Target, the tellurite resistance protein TerB from Myxococcota (possibly a single domain of it): MDRRRSIHVMANNNDSGLRPQEVEVFARGLWYLATIDGEAEAREQALIREFLDEANSDLKWEEVTRGDFAPIEAATVLETTFLRRIFMKVAVALVHADGVYTDNERTAIGEFADVFGMSNADFGVIEQEGKRVGLATE

Starting design, a minibinder of 73 residues: MEEEEEEEEEEEEELEELIEYIIEVYEEMEKKGDRDAWMFREFIDFVKENPGNVSIIRRYARFIIRFAKKRLQ

The site is mostly helical. Binder helix 1 lies against the target's N-terminal helix, near Arg3, Ile7 and Met10. Helix 2 crosses target Phe82, Arg85, Ile86 and Lys89. Helix 3 runs from target Thr80, past the loop around Ser16, to Ala11 and Glu54.

All structures and binding effects here are computational predictions, not measurements. Each mutant is built on the current lead, initially the starting design, and compared with it.

## Mutant 1: Y60H

Binder Tyr60, in helix 3, hydrogen bonds to target Thr80 and rests against Thr80, Phe82 and Leu83. Following Y60H, the complex is predicted to be more stable, and this mutant becomes the current lead.

His60 keeps the same partners, and binder Phe43 now reaches target Phe82. The smaller ring may preserve the hydrogen bond while letting the neighboring helix settle closer.

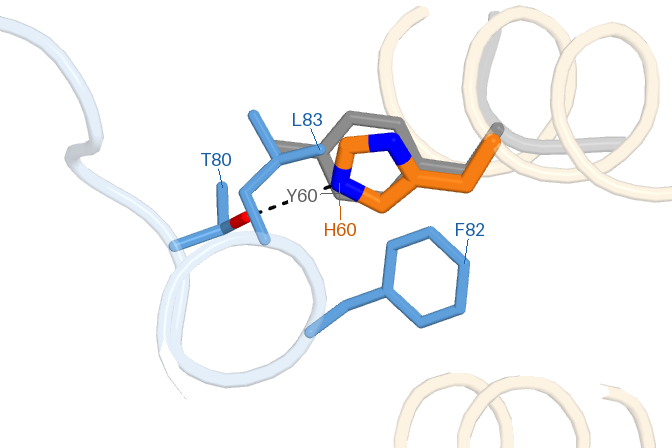
Y60H beside target Thr80, Phe82 and Leu83, with the old side chain gray, the new one orange and target residues blue. In every panel, a dashed line is a polar contact in that particular model; the description keeps to bonds found in a majority of the models.

## Mutant 2: R62I

Binder Arg62, in helix 3, lies against target Met10 and forms a salt bridge with Asp15. In comparison to the current lead, the binder carrying R62I shows essentially no change in predicted affinity, and the change is not kept.

Ile62 sits against target Asp15, Ser16 and Gly17. Packing along this loop may make up for the lost charge pair.

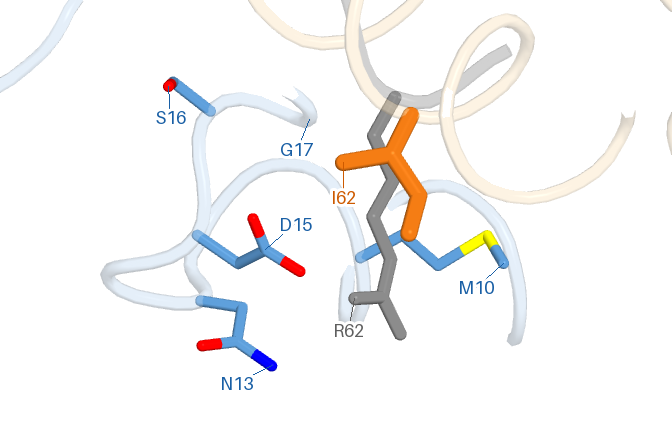
R62I with target Met10, Asn13, Asp15, Ser16 and Gly17.

## Mutant 3: E42D

Binder Glu42, in helix 2, packs against target Phe82, Arg85 and Ile86 and forms salt bridges with Arg85 and Lys89, close to the like-charged Glu129. E42D is expected to lower affinity, so Glu42 stays.

Asp42 retains the salt bridges but packs only against Phe82. Glutamate's extra methylene probably supplies nonpolar contact that charge alone cannot replace.

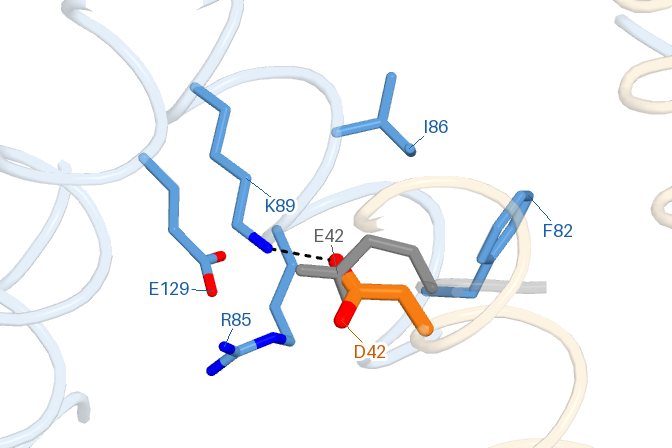
E42D among target Phe82, Arg85, Ile86, Lys89 and Glu129.

## Mutant 4: E20D/M39L/R66E

Binder Glu20 pairs with target Arg3, Met39 grazes Phe82 and Ile86, and Arg66 touches Ser16 and hydrogen bonds to the Glu54 backbone. In a word, the prediction for E20D/M39L/R66E is neutral, and the lead stands.

Asp20 makes no lasting contact, Leu39 packs against target Ile86, and Glu66 lies along Asp15 and Ser16. Gains and losses may cancel, but the changes cannot be judged separately.

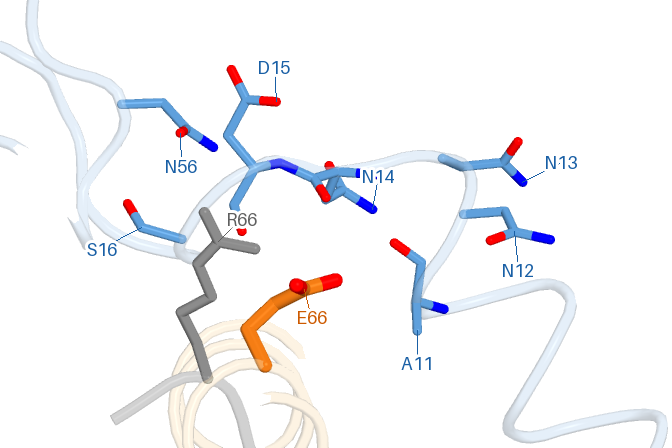
R66E with target Ala11, the stretch from Asn12 to Ser16, and Asn56.

## Mutant 5: E17R/K69P/K70I

Binder Glu17 touches target Arg3, Lys69 touches Ala11, and Lys70 forms a salt bridge with Glu54. Following E17R/K69P/K70I, the modelled complex is about equally stable, and none of the changes carries forward.

The new residues have no steady hold on the target, but binder Arg66 takes over the salt bridge with Glu54. The lost contacts appear peripheral or replaceable.

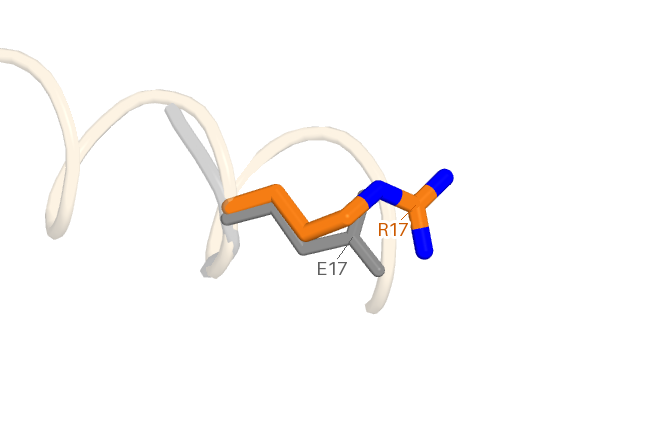
E17R, with the old binder laid onto the new pose and no target residue near enough to draw.

## Mutant 6: E10Y

Binder Glu10, in the acidic start of helix 1, has no consistent target partner. Relative to the current lead, the binder carrying E10Y shows about the same predicted affinity, and it is set aside.

Tyr10 finds no stable partner either. An aromatic ring presumably adds little where it has no surface to cover.

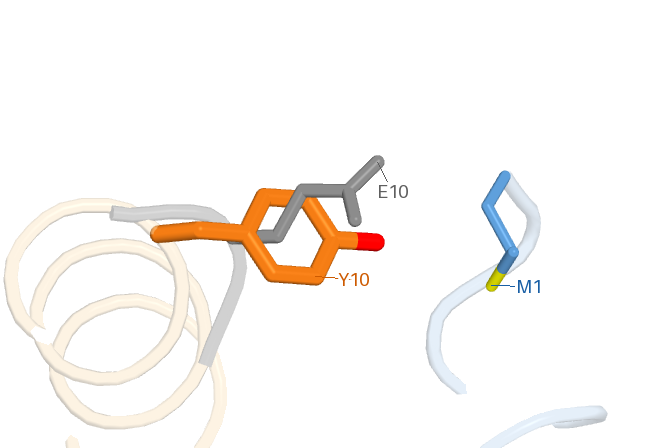
E10Y near target Met1.

## Mutant 7: L18R

Binder Leu18, in helix 1, packs against target Ile7 and Met10. L18R is expected to reduce affinity for the target, and the lead keeps its leucine.

Arg18 holds neither partner, and binder Arg62 also leaves Met10. A long, charged side chain is probably a poor match for this hydrophobic face of the target's helix.

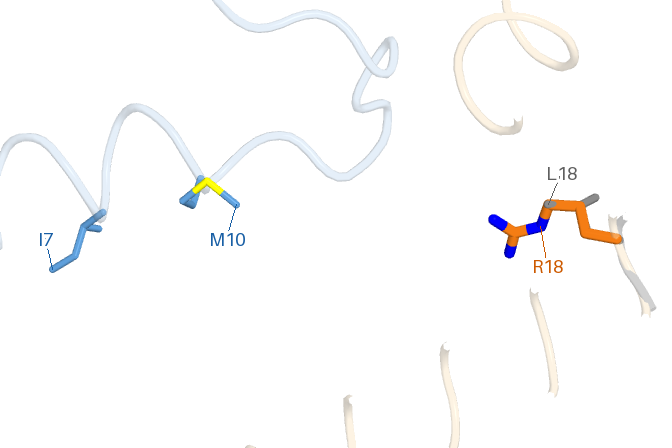
L18R beside target Ile7 and Met10.

## Mutant 8: R59L

In the current lead, binder Arg59 of helix 3 only brushes target Gly17, Leu18 and Arg19. Summed up briefly, the prediction for R59L is far worse, and it is dropped.

The mutant cannot be placed on the target with confidence, which such light contacts do not explain. In the starting model, however, Arg59 hydrogen bonds to the target's Gly17 backbone and pairs with Glu22. Leucine's side chain can do neither, and that may be the cost.

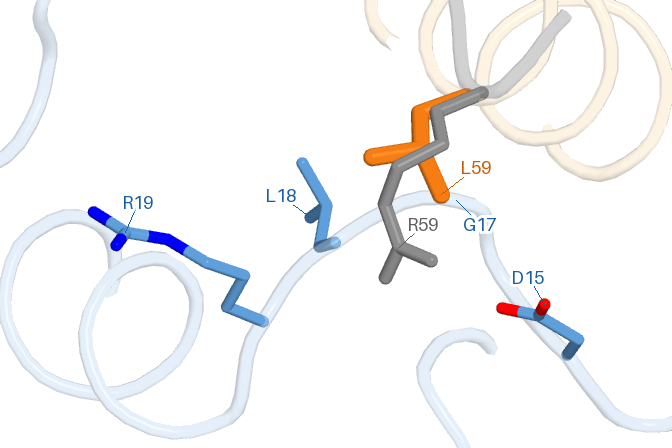
R59L, laid onto the earlier design's pose, with target Asp15, Gly17, Leu18 and Arg19.

## Mutant 9: K31R/W38F/R71S

Binder Trp38, in helix 2, packs against target Ile86, Lys89 and Val133, while binder Lys31 and Arg71 make no steady contact. Following K31R/W38F/R71S, the complex is computed to be more stable, and all three changes pass into the current lead.

Phe38 covers the same target residues, and Arg31 and Ser71 remain uninvolved. Binder Arg66 gains a hydrogen bond to the target's Ala11 backbone, and Lys69 one to Asn12. The smaller ring may fit more comfortably, but no single change can take the credit.

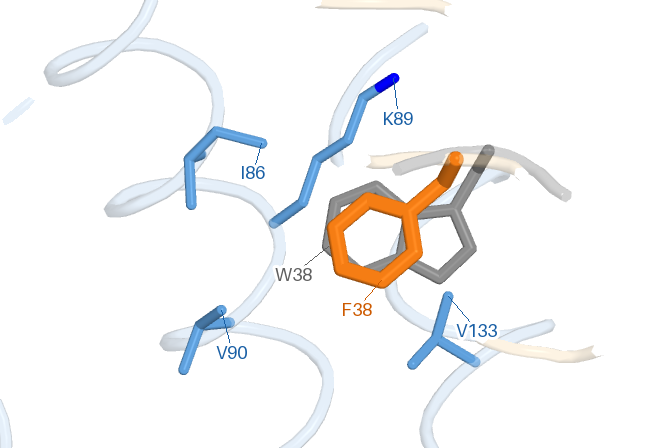
W38F with target Ile86, Lys89, Val90 and Val133.

## Mutant 10: L15V/R35P/E42D

Binder Leu15 has no regular target partner, Arg35 lies against target Val133 and Ala136 and hydrogen bonds to Thr137, and Glu42 bridges Arg85 and Lys89. Against the current lead, the binder carrying L15V/R35P/E42D shows a predicted loss of affinity and is discarded.

Val15 stays off the target, Pro35 touches only Gly134, and Asp42 keeps Lys89 but loses Arg85. E42D is unfavorable alone in mutant 3, so it may account for the drop, though proline could contribute.

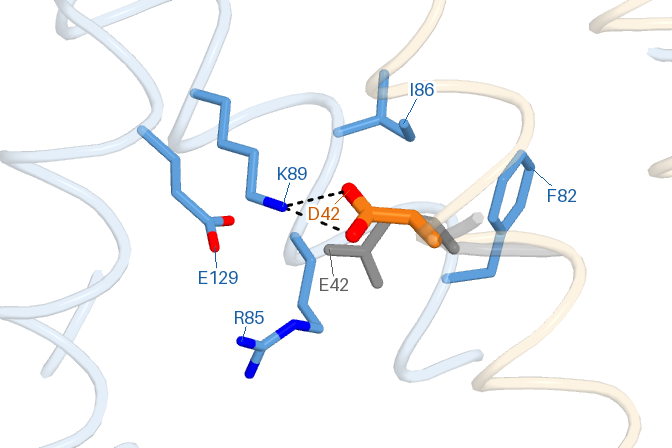
E42D with target Phe82, Arg85, Ile86, Lys89 and Glu129.

## Mutant 11: R62I

In the updated lead, binder Arg62 still touches target Met10 and pairs with Asp15. R62I is expected to leave affinity intact, and the lead is unchanged.

Ile62 again moves onto target Asp15, Ser16 and Gly17. The same result in two backgrounds suggests that this salt bridge is dispensable.

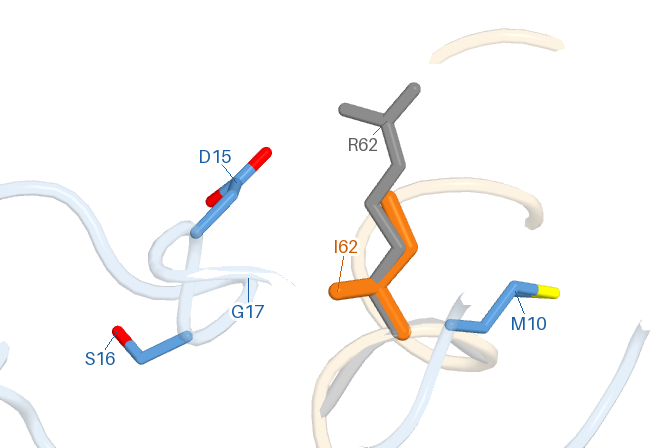
R62I beside target Met10, Asp15, Ser16 and Gly17.

## Mutant 12: I56F

Binder Ile56, early in helix 3, makes only glancing contact with target Thr80. The computed verdict on I56F is much worse, so Ile56 remains.

No reliable bound arrangement emerges, leaving no new contacts to inspect. A rigid phenyl ring may crowd the junction where binder His60 meets Thr80, or disturb the binder's own packing.

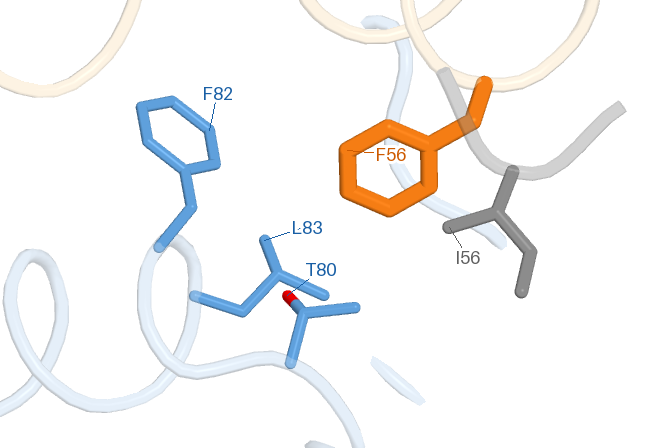
I56F near target Thr80, Phe82 and Leu83.

## Mutant 13: E17S/F38Y/E42G

Binder Glu17 skims target Arg3, Phe38 packs against Ile86, Lys89 and Val133, and Glu42 lies on Phe82, Arg85 and Ile86, paired with Arg85 and Lys89. Following E17S/F38Y/E42G, the complex is predicted to be far less stable, and the mutant is rejected.

Its position on the target is uncertain. Gly42 is a plausible culprit, since glycine removes both charge and packing and tends to weaken helices. The hydroxyl of Tyr38 could also be unwelcome on a largely nonpolar patch.

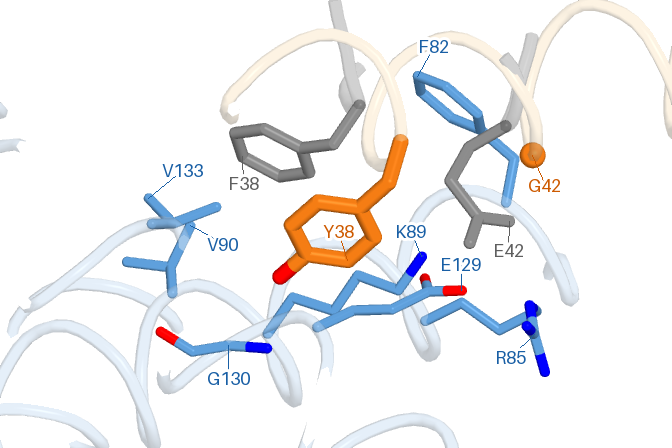
F38Y and E42G, laid onto the earlier design's pose, with target Phe82, Arg85, Lys89, Val90, Glu129, Gly130 and Val133.

## Mutant 14: Y21K/E42D/R66N

Binder Tyr21 covers target Arg3, Arg4 and Ile7, Glu42 pairs with Arg85 and Lys89, and Arg66 touches Ser16 and hydrogen bonds to the Ala11 and Glu54 backbones. Compared with the current lead, the binder carrying Y21K/E42D/R66N shows a large predicted loss of affinity and is not retained.

Lys21 scarcely reaches target Ile7. Asp42 keeps its salt bridges, and Asn66 stays on Ser16 while bonding to the Asp15 backbone. Replacing a ring with a positive charge beside the target's arginines may add to the cost of E42D, though the effects are not separated.

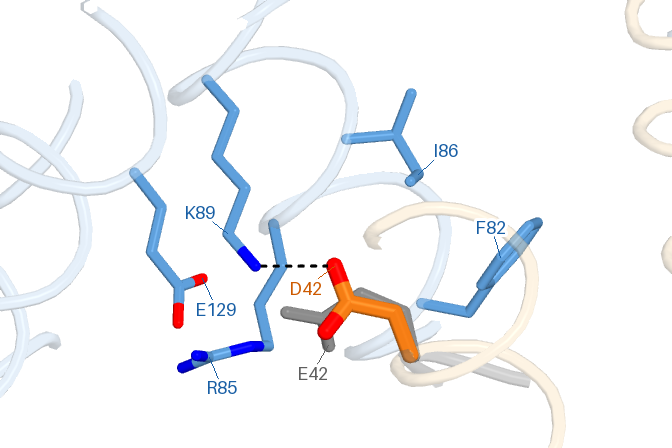
E42D surrounded by target Phe82, Arg85, Ile86, Lys89 and Glu129.

## Mutant 15: L18E/R66M/Q73R

Binder Leu18 rests on target Met10, Arg66 touches Ser16 and bonds to the Ala11 and Glu54 backbones, and the terminal Gln73 grazes His8. L18E/R66M/Q73R is expected to lower affinity sharply, and the lead stands.

Glu18 still touches target Met10, Met66 trades the hydrogen bonds for packing on Phe51 and Glu54, and Arg73 has no steady partner. A charge at binder position 18 is again suspect, as in mutant 7, but Met66 may share the blame.

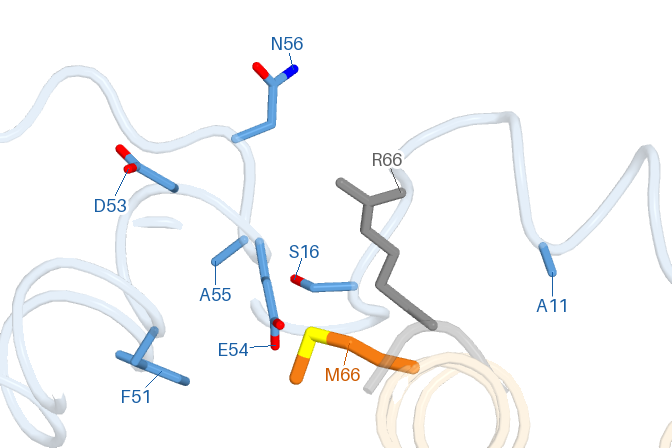
R66M with target Ala11, Ser16, Phe51 and the stretch from Asp53 to Asn56.

## Mutant 16: E42D

In the current lead, binder Glu42 packs against target Phe82, Arg85 and Ile86 and pairs with Arg85 and Lys89. In a word, the prediction for E42D is worse, and glutamate is kept.

As in mutant 3, Asp42 preserves the salt bridges but packs only on Phe82. Side-chain length appears to matter even when charge is conserved.

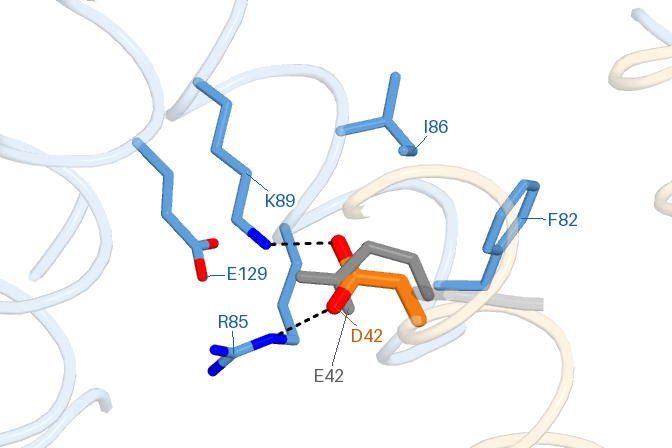
E42D beside target Phe82, Arg85, Ile86, Lys89 and Glu129.

## Mutant 17: I64A

Binder Ile64, in helix 3, packs against target Phe82. Following I64A, the modelled complex is less stable, and the change is not adopted.

Ala64 hardly reaches the ring. Binder Phe63 gains contact with target Gly17 and Leu83, but this apparently does not make up for the lost hydrophobic bulk.

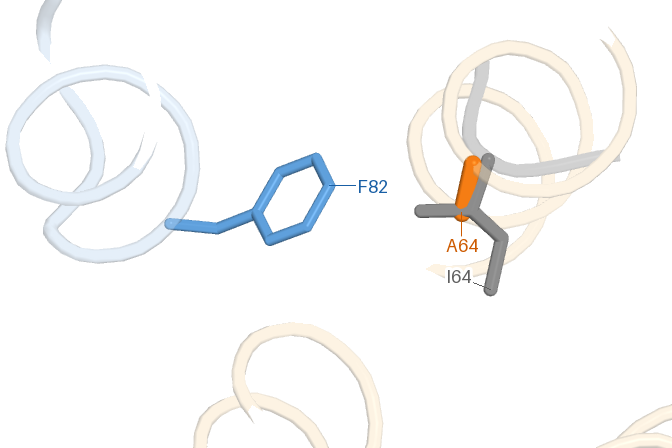
I64A next to target Phe82.

## The final design

The best design is mutant 9, which carries K31R/W38F/Y60H/R71S. It is predicted to bind far better than the starting design, and its interface is modelled with confidence.

Final sequence: MEEEEEEEEEEEEELEELIEYIIEVYEEMERKGDRDAFMFREFIDFVKENPGNVSIIRRHARFIIRFAKKSLQ

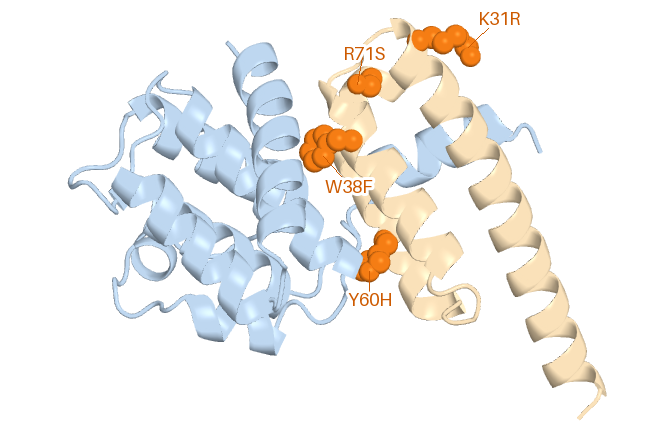
The whole final complex, with the target pale blue, the binder pale orange and the side chains that differ from the start as orange spheres.

## What this target wants

The predictions favor close, mostly hydrophobic packing around target Phe82 and Ile86. Binder Phe43, Phe46, Phe63 and Ile64 surround Phe82, although only Ile64 is tested, and it does better than alanine. Histidine is preferred to tyrosine at binder position 60, beside target Thr80. Position 42 favors glutamate, which is long enough to pack while pairing with target Arg85 and Lys89. Phenylalanine suits position 38, though its own contribution is not isolated.

Elsewhere, the models favor a nonpolar Leu18 against target Met10, Arg59 near the target's Gly17 backbone and Glu22, and, less certainly, an aromatic Tyr21 over target Ile7. Binder positions 10 and 62 tolerate the replacements tried, as do 17, 69 and 70 when changed together.

The predictions argue against shortening the binder's side chain at 42 or 64, putting a charge at 18, placing leucine at 59, or adding a bulky ring at 56. The last two cases suggest that a residue with little visible contact is not necessarily free to change.